Minibinder variants against a RelE/StbE family toxin

The target is a bacterial type II toxin-antitoxin system mRNA interferase toxin of the RelE/StbE family.

Target sequence: MKKTIRIIPHKNFTKQLSKQSPKVRTKAQERLHIFMQDPFNRTLNNHALTGKWDGHRSINISGDIRAIYKHSDNNIAIFIAIGSHSSLYR

Starting binder: NEPLLKTVKDAYDFLADAVSKGKPVSDDDEDAVFGALYRVLFELLFQVLDNDKFVEQAEDLFIELEKASKKFHKAVVKVMKKMYDFIEEISQ

Structure prediction before any mutation:
């Protein structure tokens, strides 16, 4: 049986998430649930990042909203940031 | 939040029983317990996003749960008690 991915929110992630609209928050909750079951589900567009976010990965939340995470352990992911593409790469 | 309270209580009853009897807990049972507890914490985080105090409490519980996952038994029981109390507090 495949182990469920455990997620830990970084302080910055929760701060940014609290600034999102209720619609985005609902989508984020839905996407993180999918992530915990299968982090590479196609709807997530999970991919490695370079440059500013080297060593991190991105998943799609809604529209241009992305969540950025990094692995801490085999089955633990630390979510670092959430926001629009422009806000995350500023 | 009654389903979240039930989830935490069922996990607590299972692990407290195993600890009191010195019984080993299988890897599958550990995964099921931690999976459920992480899911509960994430649901709670989304419920409290507009309250800075409760966000901080949820974040602290995530840290404690991650640390407890390395020492399982008594440490997890303590975290579950805190999770139960947190759910009751935010449900008032």
């Amino acid at each position: 049986m495949k182990k469920t991915i455990r997620i830990i929110p970084h302080k910055n992630f929760t701060k940014q998430l609290s600034k999102q609209s209720p619609k985005v928050r609902t989508k984020a909750q839905e996407r993180l649930h999918i992530f915990m079951q299968d982090p590479f589900n196609r709807t997530l567009n999970n991919h490695a990042l370079t440059g500013k976010w080297d060593g991190h990965r991105s998943i799609n939340i809604s529209g241009d909203i992305r969540a950025i995470y990094k692995h801490s352990d085999n089955n633990i992911a630390i979510f670092i940031a959430i926001g629009s593409h422009s806000s995350l790469y500023r | 939040n009654e389903p979240l309270l039930k989830t935490v209580k069922d996990a607590y009853d299972f692990l407290a029983d195993a600890v009191s009897k010195g019984k080993p807990v299988s890897d599958d049972d550990e995964d099921a317990v931690f999976g459920a507890l992480y899911r509960v914490l994430f649901e709670l985080l989304f419920q409290v996003l507009d309250n800075d105090k409760f966000v901080e409490q949820a974040e602290d519980l995530f840290i404690e749960l991650e640390k407890a996952s390395k020492k399982f038994h008594k440490a997890v029981v303590k975290v579950m008690k805190k999770m139960y109390d947190f759910i009751e507090e935010i449900s008032q």

All structures and effects on binding described here are computed predictions, and none has been tested by experiment.

The first variant is E30P + F62M. In the starting binder, E30 only grazes target R6, while F62 rests on target I8 and P9. The pair ranks far worse, so the start remains the incumbent, the best design so far and the parent of the next variant. No reliable bound arrangement emerges. Proline may disturb the binder's second helix, or the aromatic ring may be missed.

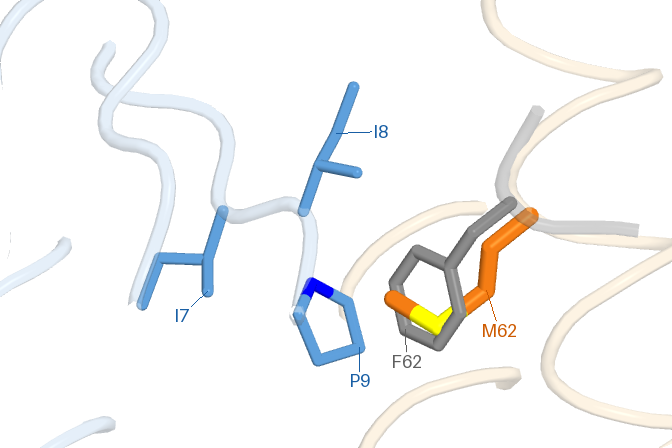
F62M beside target I7, I8 and P9, with the old side chain gray, the new one orange and target residues blue. The close-ups each come from a single predicted structure, whose polar contacts are dashed; the text counts only contacts that most of the models share.

F46E + F62Y changes that same ring along with F46, which lies against target L17, R25, A28, Q29 and L32. This variant underperforms badly in silico and cannot be placed on the target with confidence. A carboxylate among largely nonpolar groups is a plausible cause, though the tyrosine may contribute.

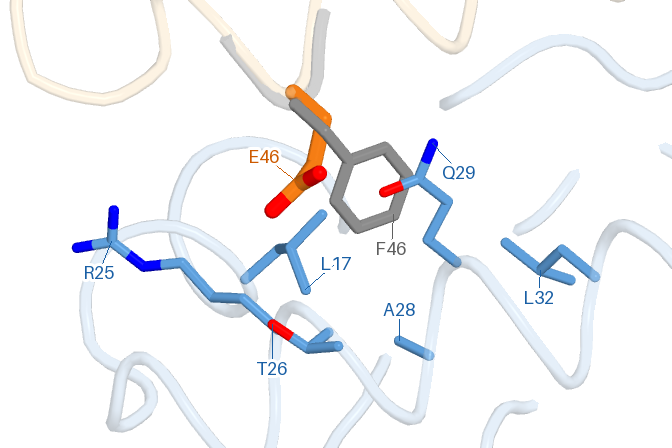
F46E among target L17, R25, A28, Q29 and L32.

L49M alters a binder loop residue that touches target L17 and R25. It ranks about level with the incumbent and is not kept. Methionine retains both contacts and reaches target S18, suggesting that a flexible hydrophobic chain does much the same job as leucine.

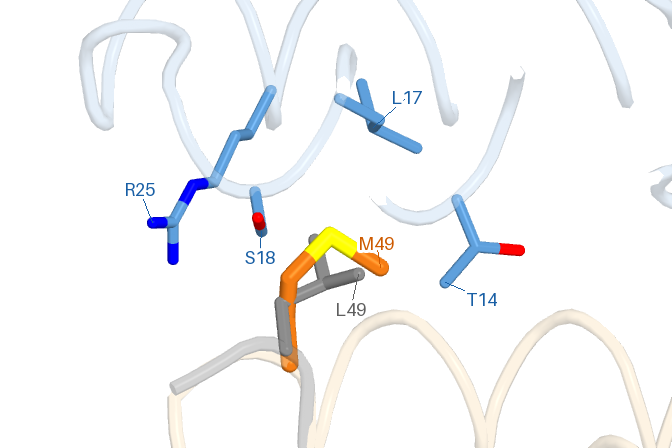
L49M near target L17, S18 and R25.

E59P + F62V replaces the glutamate that hydrogen-bonds to target T14 and the ring over target I8 and P9. The variant ranks worse. Its placement is too uncertain to read contacts from, but proline lacks the backbone NH that a helix uses and could distort the binder's third helix.

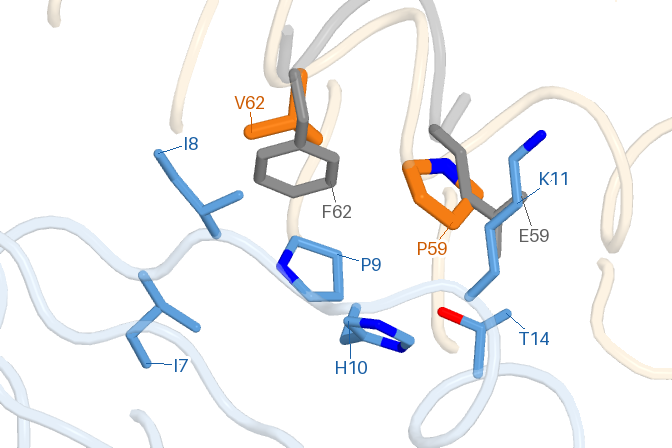
E59P and F62V with target I8, P9 and T14.

In D31T + L49M + E59V, the original residues touch target K3, the L17 and R25 pair, and T14, respectively. The combination underperforms. M49 again adds target S18, but T31 has no stable partner, V59 touches T14 without a hydrogen bond, and binder F62 leaves target I8. Since L49M alone is neutral, the other mutations probably carry the cost.

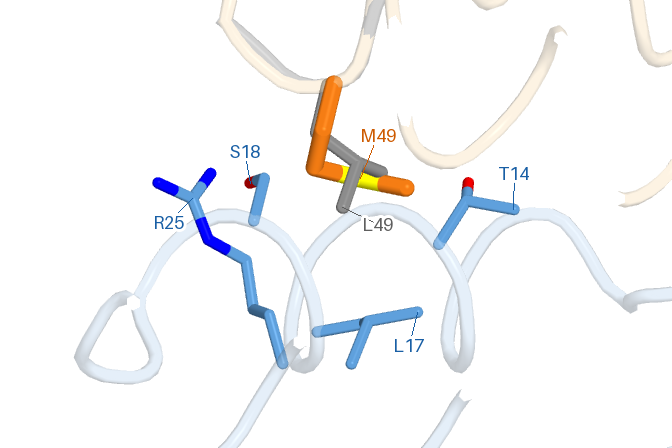
L49M alongside target T14, L17, S18 and R25.

F42I changes a second-helix residue lying against target I7, P9 and L32. It ranks far better and becomes the incumbent. I42 contacts target I7, H33 and M36, and binder Y38 and F62 now reach I7 too, although F62 gives up I8. The smaller, branched side chain may let its neighbors settle more closely on the target strand.

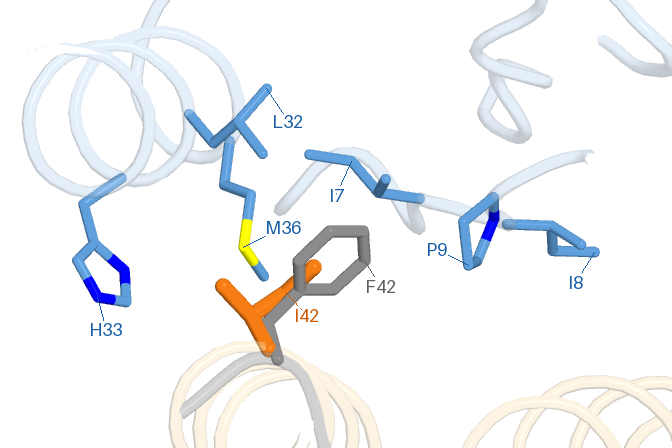
F42I amid target I7, P9, L32, H33 and M36.

F46T + F62M + S69D alters the ring on the target's helical patch, the ring now on target I7 and P9, and a serine that skims target R6. The result ranks worse. D69 forms a salt bridge with R6, but T46 keeps only target R25 and Q29, and M62 only P9. The new charge pairing apparently cannot repay the lost hydrophobic packing.

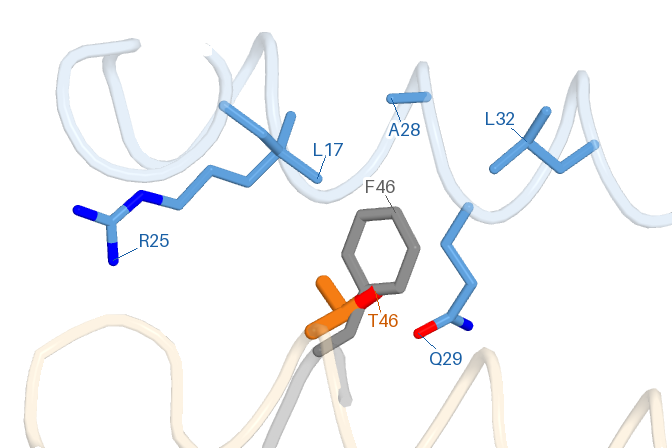
F46T facing target L17, R25, A28, Q29 and L32.

Next is E43D + F62W. Binder E43 scarcely meets target Q29 and H33, while F62 covers target I7 and P9. This variant outperforms the incumbent in silico and replaces it. D43 hydrogen-bonds to both Q29 and H33, and W62 lies on target I8 and P9 while bonding to the I7 backbone. Some contacts lapse, including binder E59's hydrogen bond to target T14. The shorter acid may be better positioned, and the indole adds a donor, but their contributions cannot be separated.

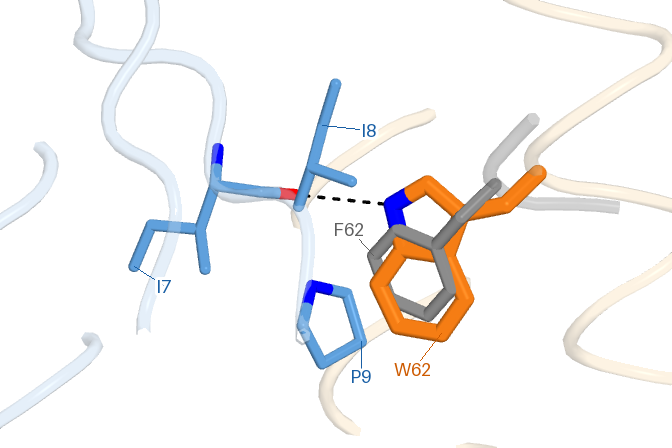
F62W against target I7, I8 and P9.

D31H + G35S + Y38F changes the second helix, where D31 now touches target K3 and hydrogen-bonds to T4, G35 brushes target T4 and M36, and Y38 leans on target R6. It ranks far worse. H31 keeps K3 and the bond to the T4 backbone, S35 takes over the bond to its side chain, and F38 stays on R6, which binder F34 loses. These modest shifts do not explain so large a drop.

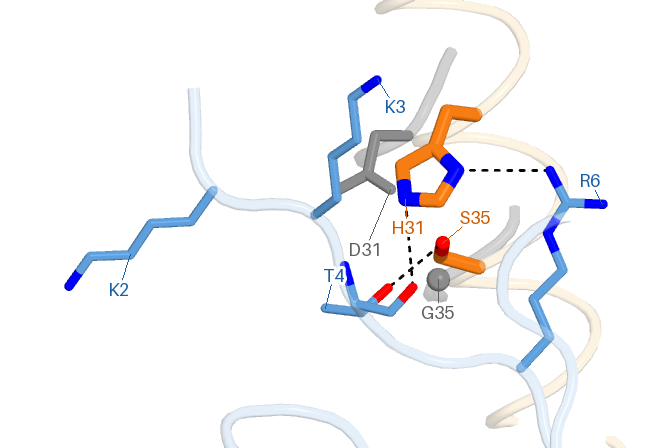
D31H and G35S near target K3, T4 and R6.

R39T + D43S replaces an arginine lying across target H33 and M36 and the aspartate bonded to target Q29 and H33. The incumbent outperforms it. Both new residues make only glancing contact, so they are probably too short to engage this target helix.

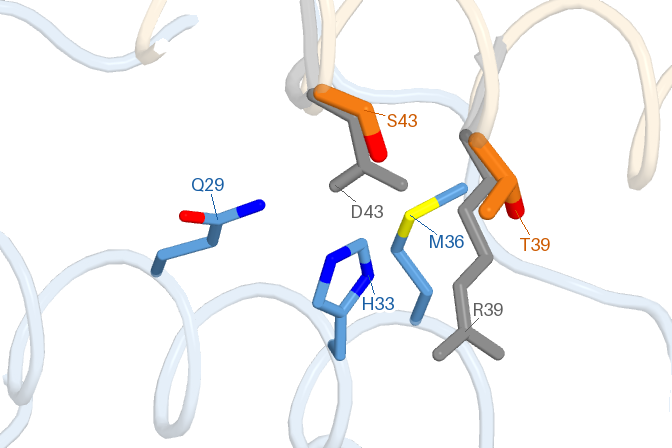
R39T and D43S opposite target Q29, H33 and M36.

F46Y + D50E adds a hydroxyl to the ring on the helical patch and lengthens the acid paired with target R25. The variant ranks far worse. Both residues keep their partners, and only binder W62's contact with target I8 disappears, so the contacts explain little. Burying the hydroxyl or fitting the longer acid may be costly.

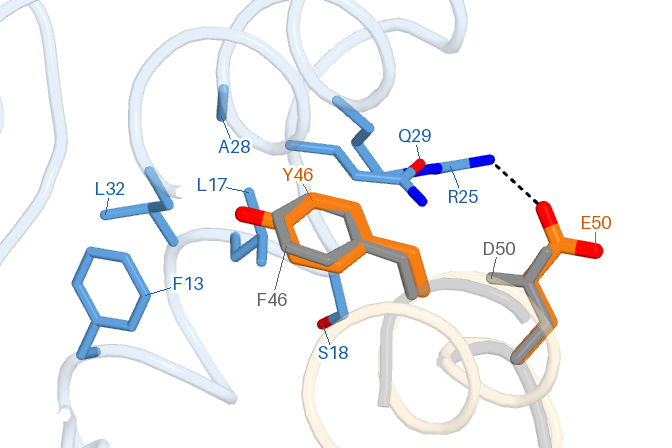
F46Y and D50E with target L17, R25, A28, Q29 and L32.

D31L + F34Y + L49F involves both ends of the interface: D31 holds target K3 and T4, F34 touches target R6, and L49 meets target L17, S18 and R25. It underperforms by a wide margin. L31 and Y34 make no lasting contact, F49 loses L17, and binder D50's salt bridge to R25 breaks. Leucine cannot supply aspartate's hydrogen bonds, and a ring at 49 may crowd the loop.

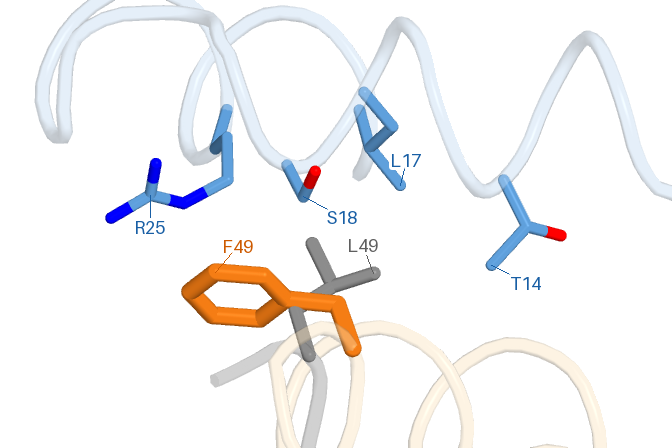
L49F beside target L17, S18 and R25.

F34E + R39D + D43T replaces the ring on target R6 and the two residues that together engage target Q29, H33 and M36. This set ranks far worse. E34 and binder D31 form salt bridges with R6, but D39 and T43 hardly reach the target. Again, pairing charges with R6 seems insufficient to offset losses elsewhere.

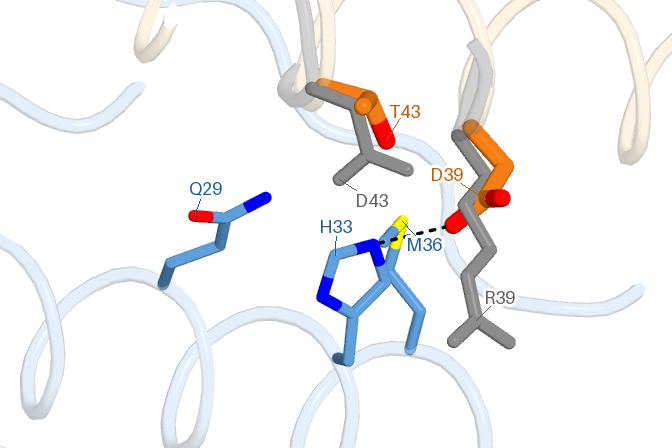
R39D and D43T across from target Q29, H33 and M36.

In I42M + L49A, the isoleucine starts on target I7 and the leucine on target L17, S18 and R25. The pair heavily underperforms in silico. M42 trades I7 for target L32, H33 and M36, while A49 retains only L17. Leaving the strand, thinning the loop's packing, or both could be responsible.

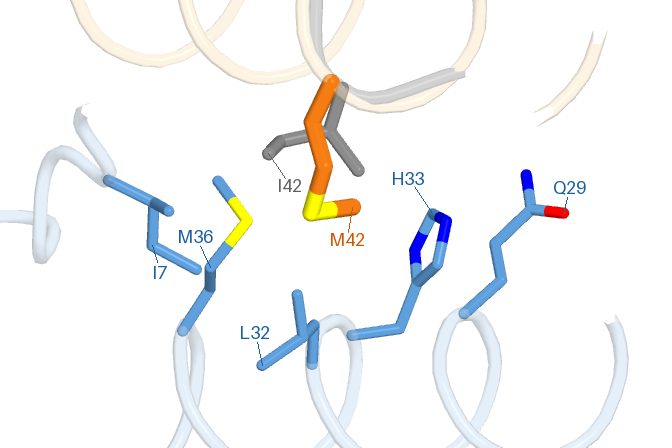
I42M among target I7, L32, H33 and M36.

V76I enlarges a residue in the binder's fourth helix that has no persistent target contact. It ranks worse. The isoleucine also stays off the target, and although binder D31 gains target R6 and I42 gains target M36, the contacts do not account for the decline. An effect on the binder's own packing is possible.

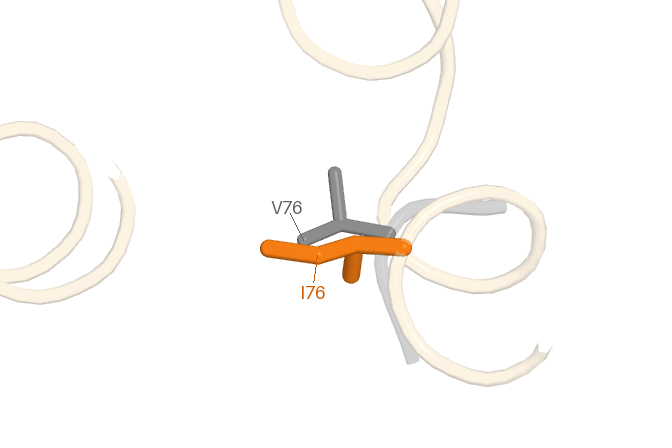
V76I, with no target residue close enough to draw.

W62F + E66H + F72S changes the tryptophan on target I7, I8 and P9, a glutamate on I8, and a loop residue with no stable target partner. The variant ranks better and becomes the incumbent. F62 sits on I7 and P9, H66 covers I8, and S72 remains unengaged. Binder E59 also touches target K11 and regains its hydrogen bond to T14. The third helix may be seated more favorably, though no single mutation can take the credit.

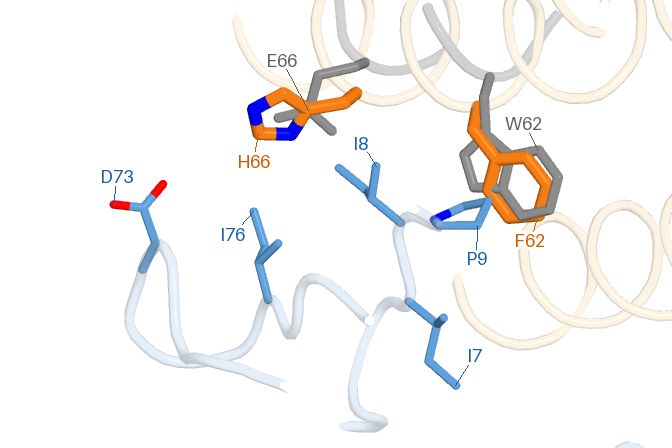
W62F and E66H with target I7, I8, P9, D73 and I76.

F46G + F62L replaces the rings on the helical patch and on target I7 and P9. It underperforms the incumbent. G46 makes no sustained contact, L62 keeps only P9, and binder R39 loses a hydrogen bond to target H33. Reduced hydrophobic burial is a likely cause, and glycine may also loosen the helix.

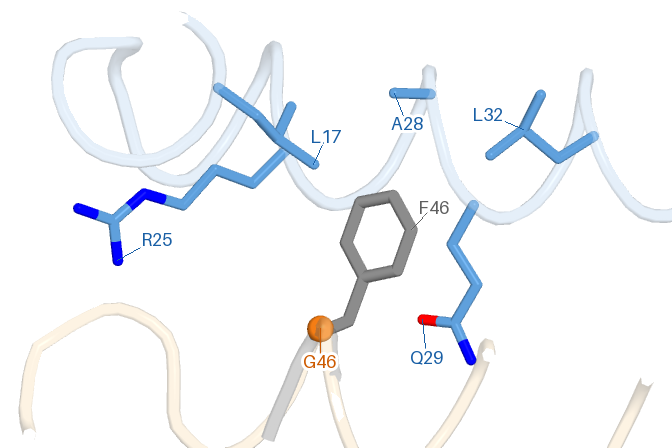
G46 in place of F46, near target L17, R25, A28, Q29 and L32.

G35F + I42T changes the glycine that skirts target T4 and M36 and the isoleucine on target I7. The ranking is essentially unchanged, and the incumbent stays. F35 contacts target T4, M36 and Q37, while T42 holds I7 and adds L32. Threonine's branched shape may stand in for isoleucine, or a gain at one site may mask a loss at the other.

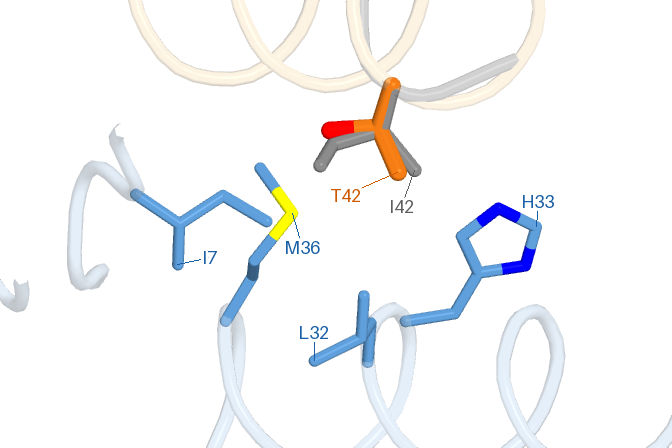
I42T beside target I7, L32, H33 and M36.

The best design overall carries F42I + E43D + E66H + F72S, with position 62 back to phenylalanine, and ranks far better than the start.

Final binder: NEPLLKTVKDAYDFLADAVSKGKPVSDDDEDAVFGALYRVLIDLLFQVLDNDKFVEQAEDLFIELHKASKKSHKAVVKVMKKMYDFIEEISQ

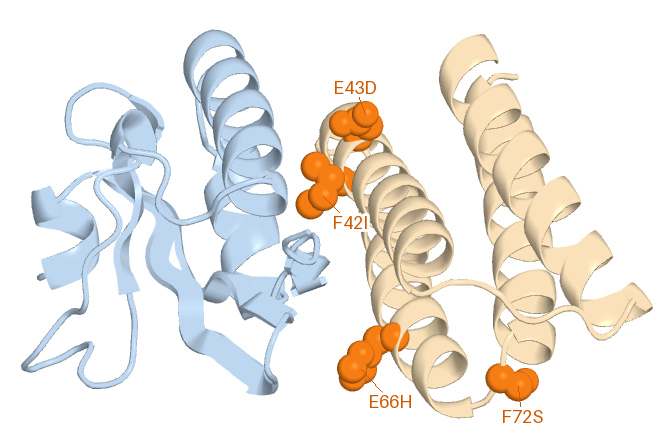
The final complex, with the target pale blue, the binder pale orange and side chains that differ from the start as orange spheres.

The predictions favor a binder with a hydrophobic center spanning the target's I7 to P9 strand and its neighboring helices. The clearest preference is at binder position 42, for compact, beta-branched isoleucine over phenylalanine against target I7. Around it, they favor phenylalanine at 46 on the patch around target L17 and L32, phenylalanine or tryptophan at 62 over target P9, and leucine or methionine at 49. Binder F34 and Y38 cover target R6, and H66 covers target I8.

The favored polar contacts pair binder D31 with target T4, R39 with target H33, D43 with target Q29 and H33, D50 with target R25, E59 with target K11 and T14, and K70 with target D73. Mostly on the evidence of combined mutations, the predictions disfavor prolines in the interface helices, replacing F46 or D31, nonaromatic residues at 62, shortening R39, and giving up packing elsewhere while adding a salt bridge to target R6.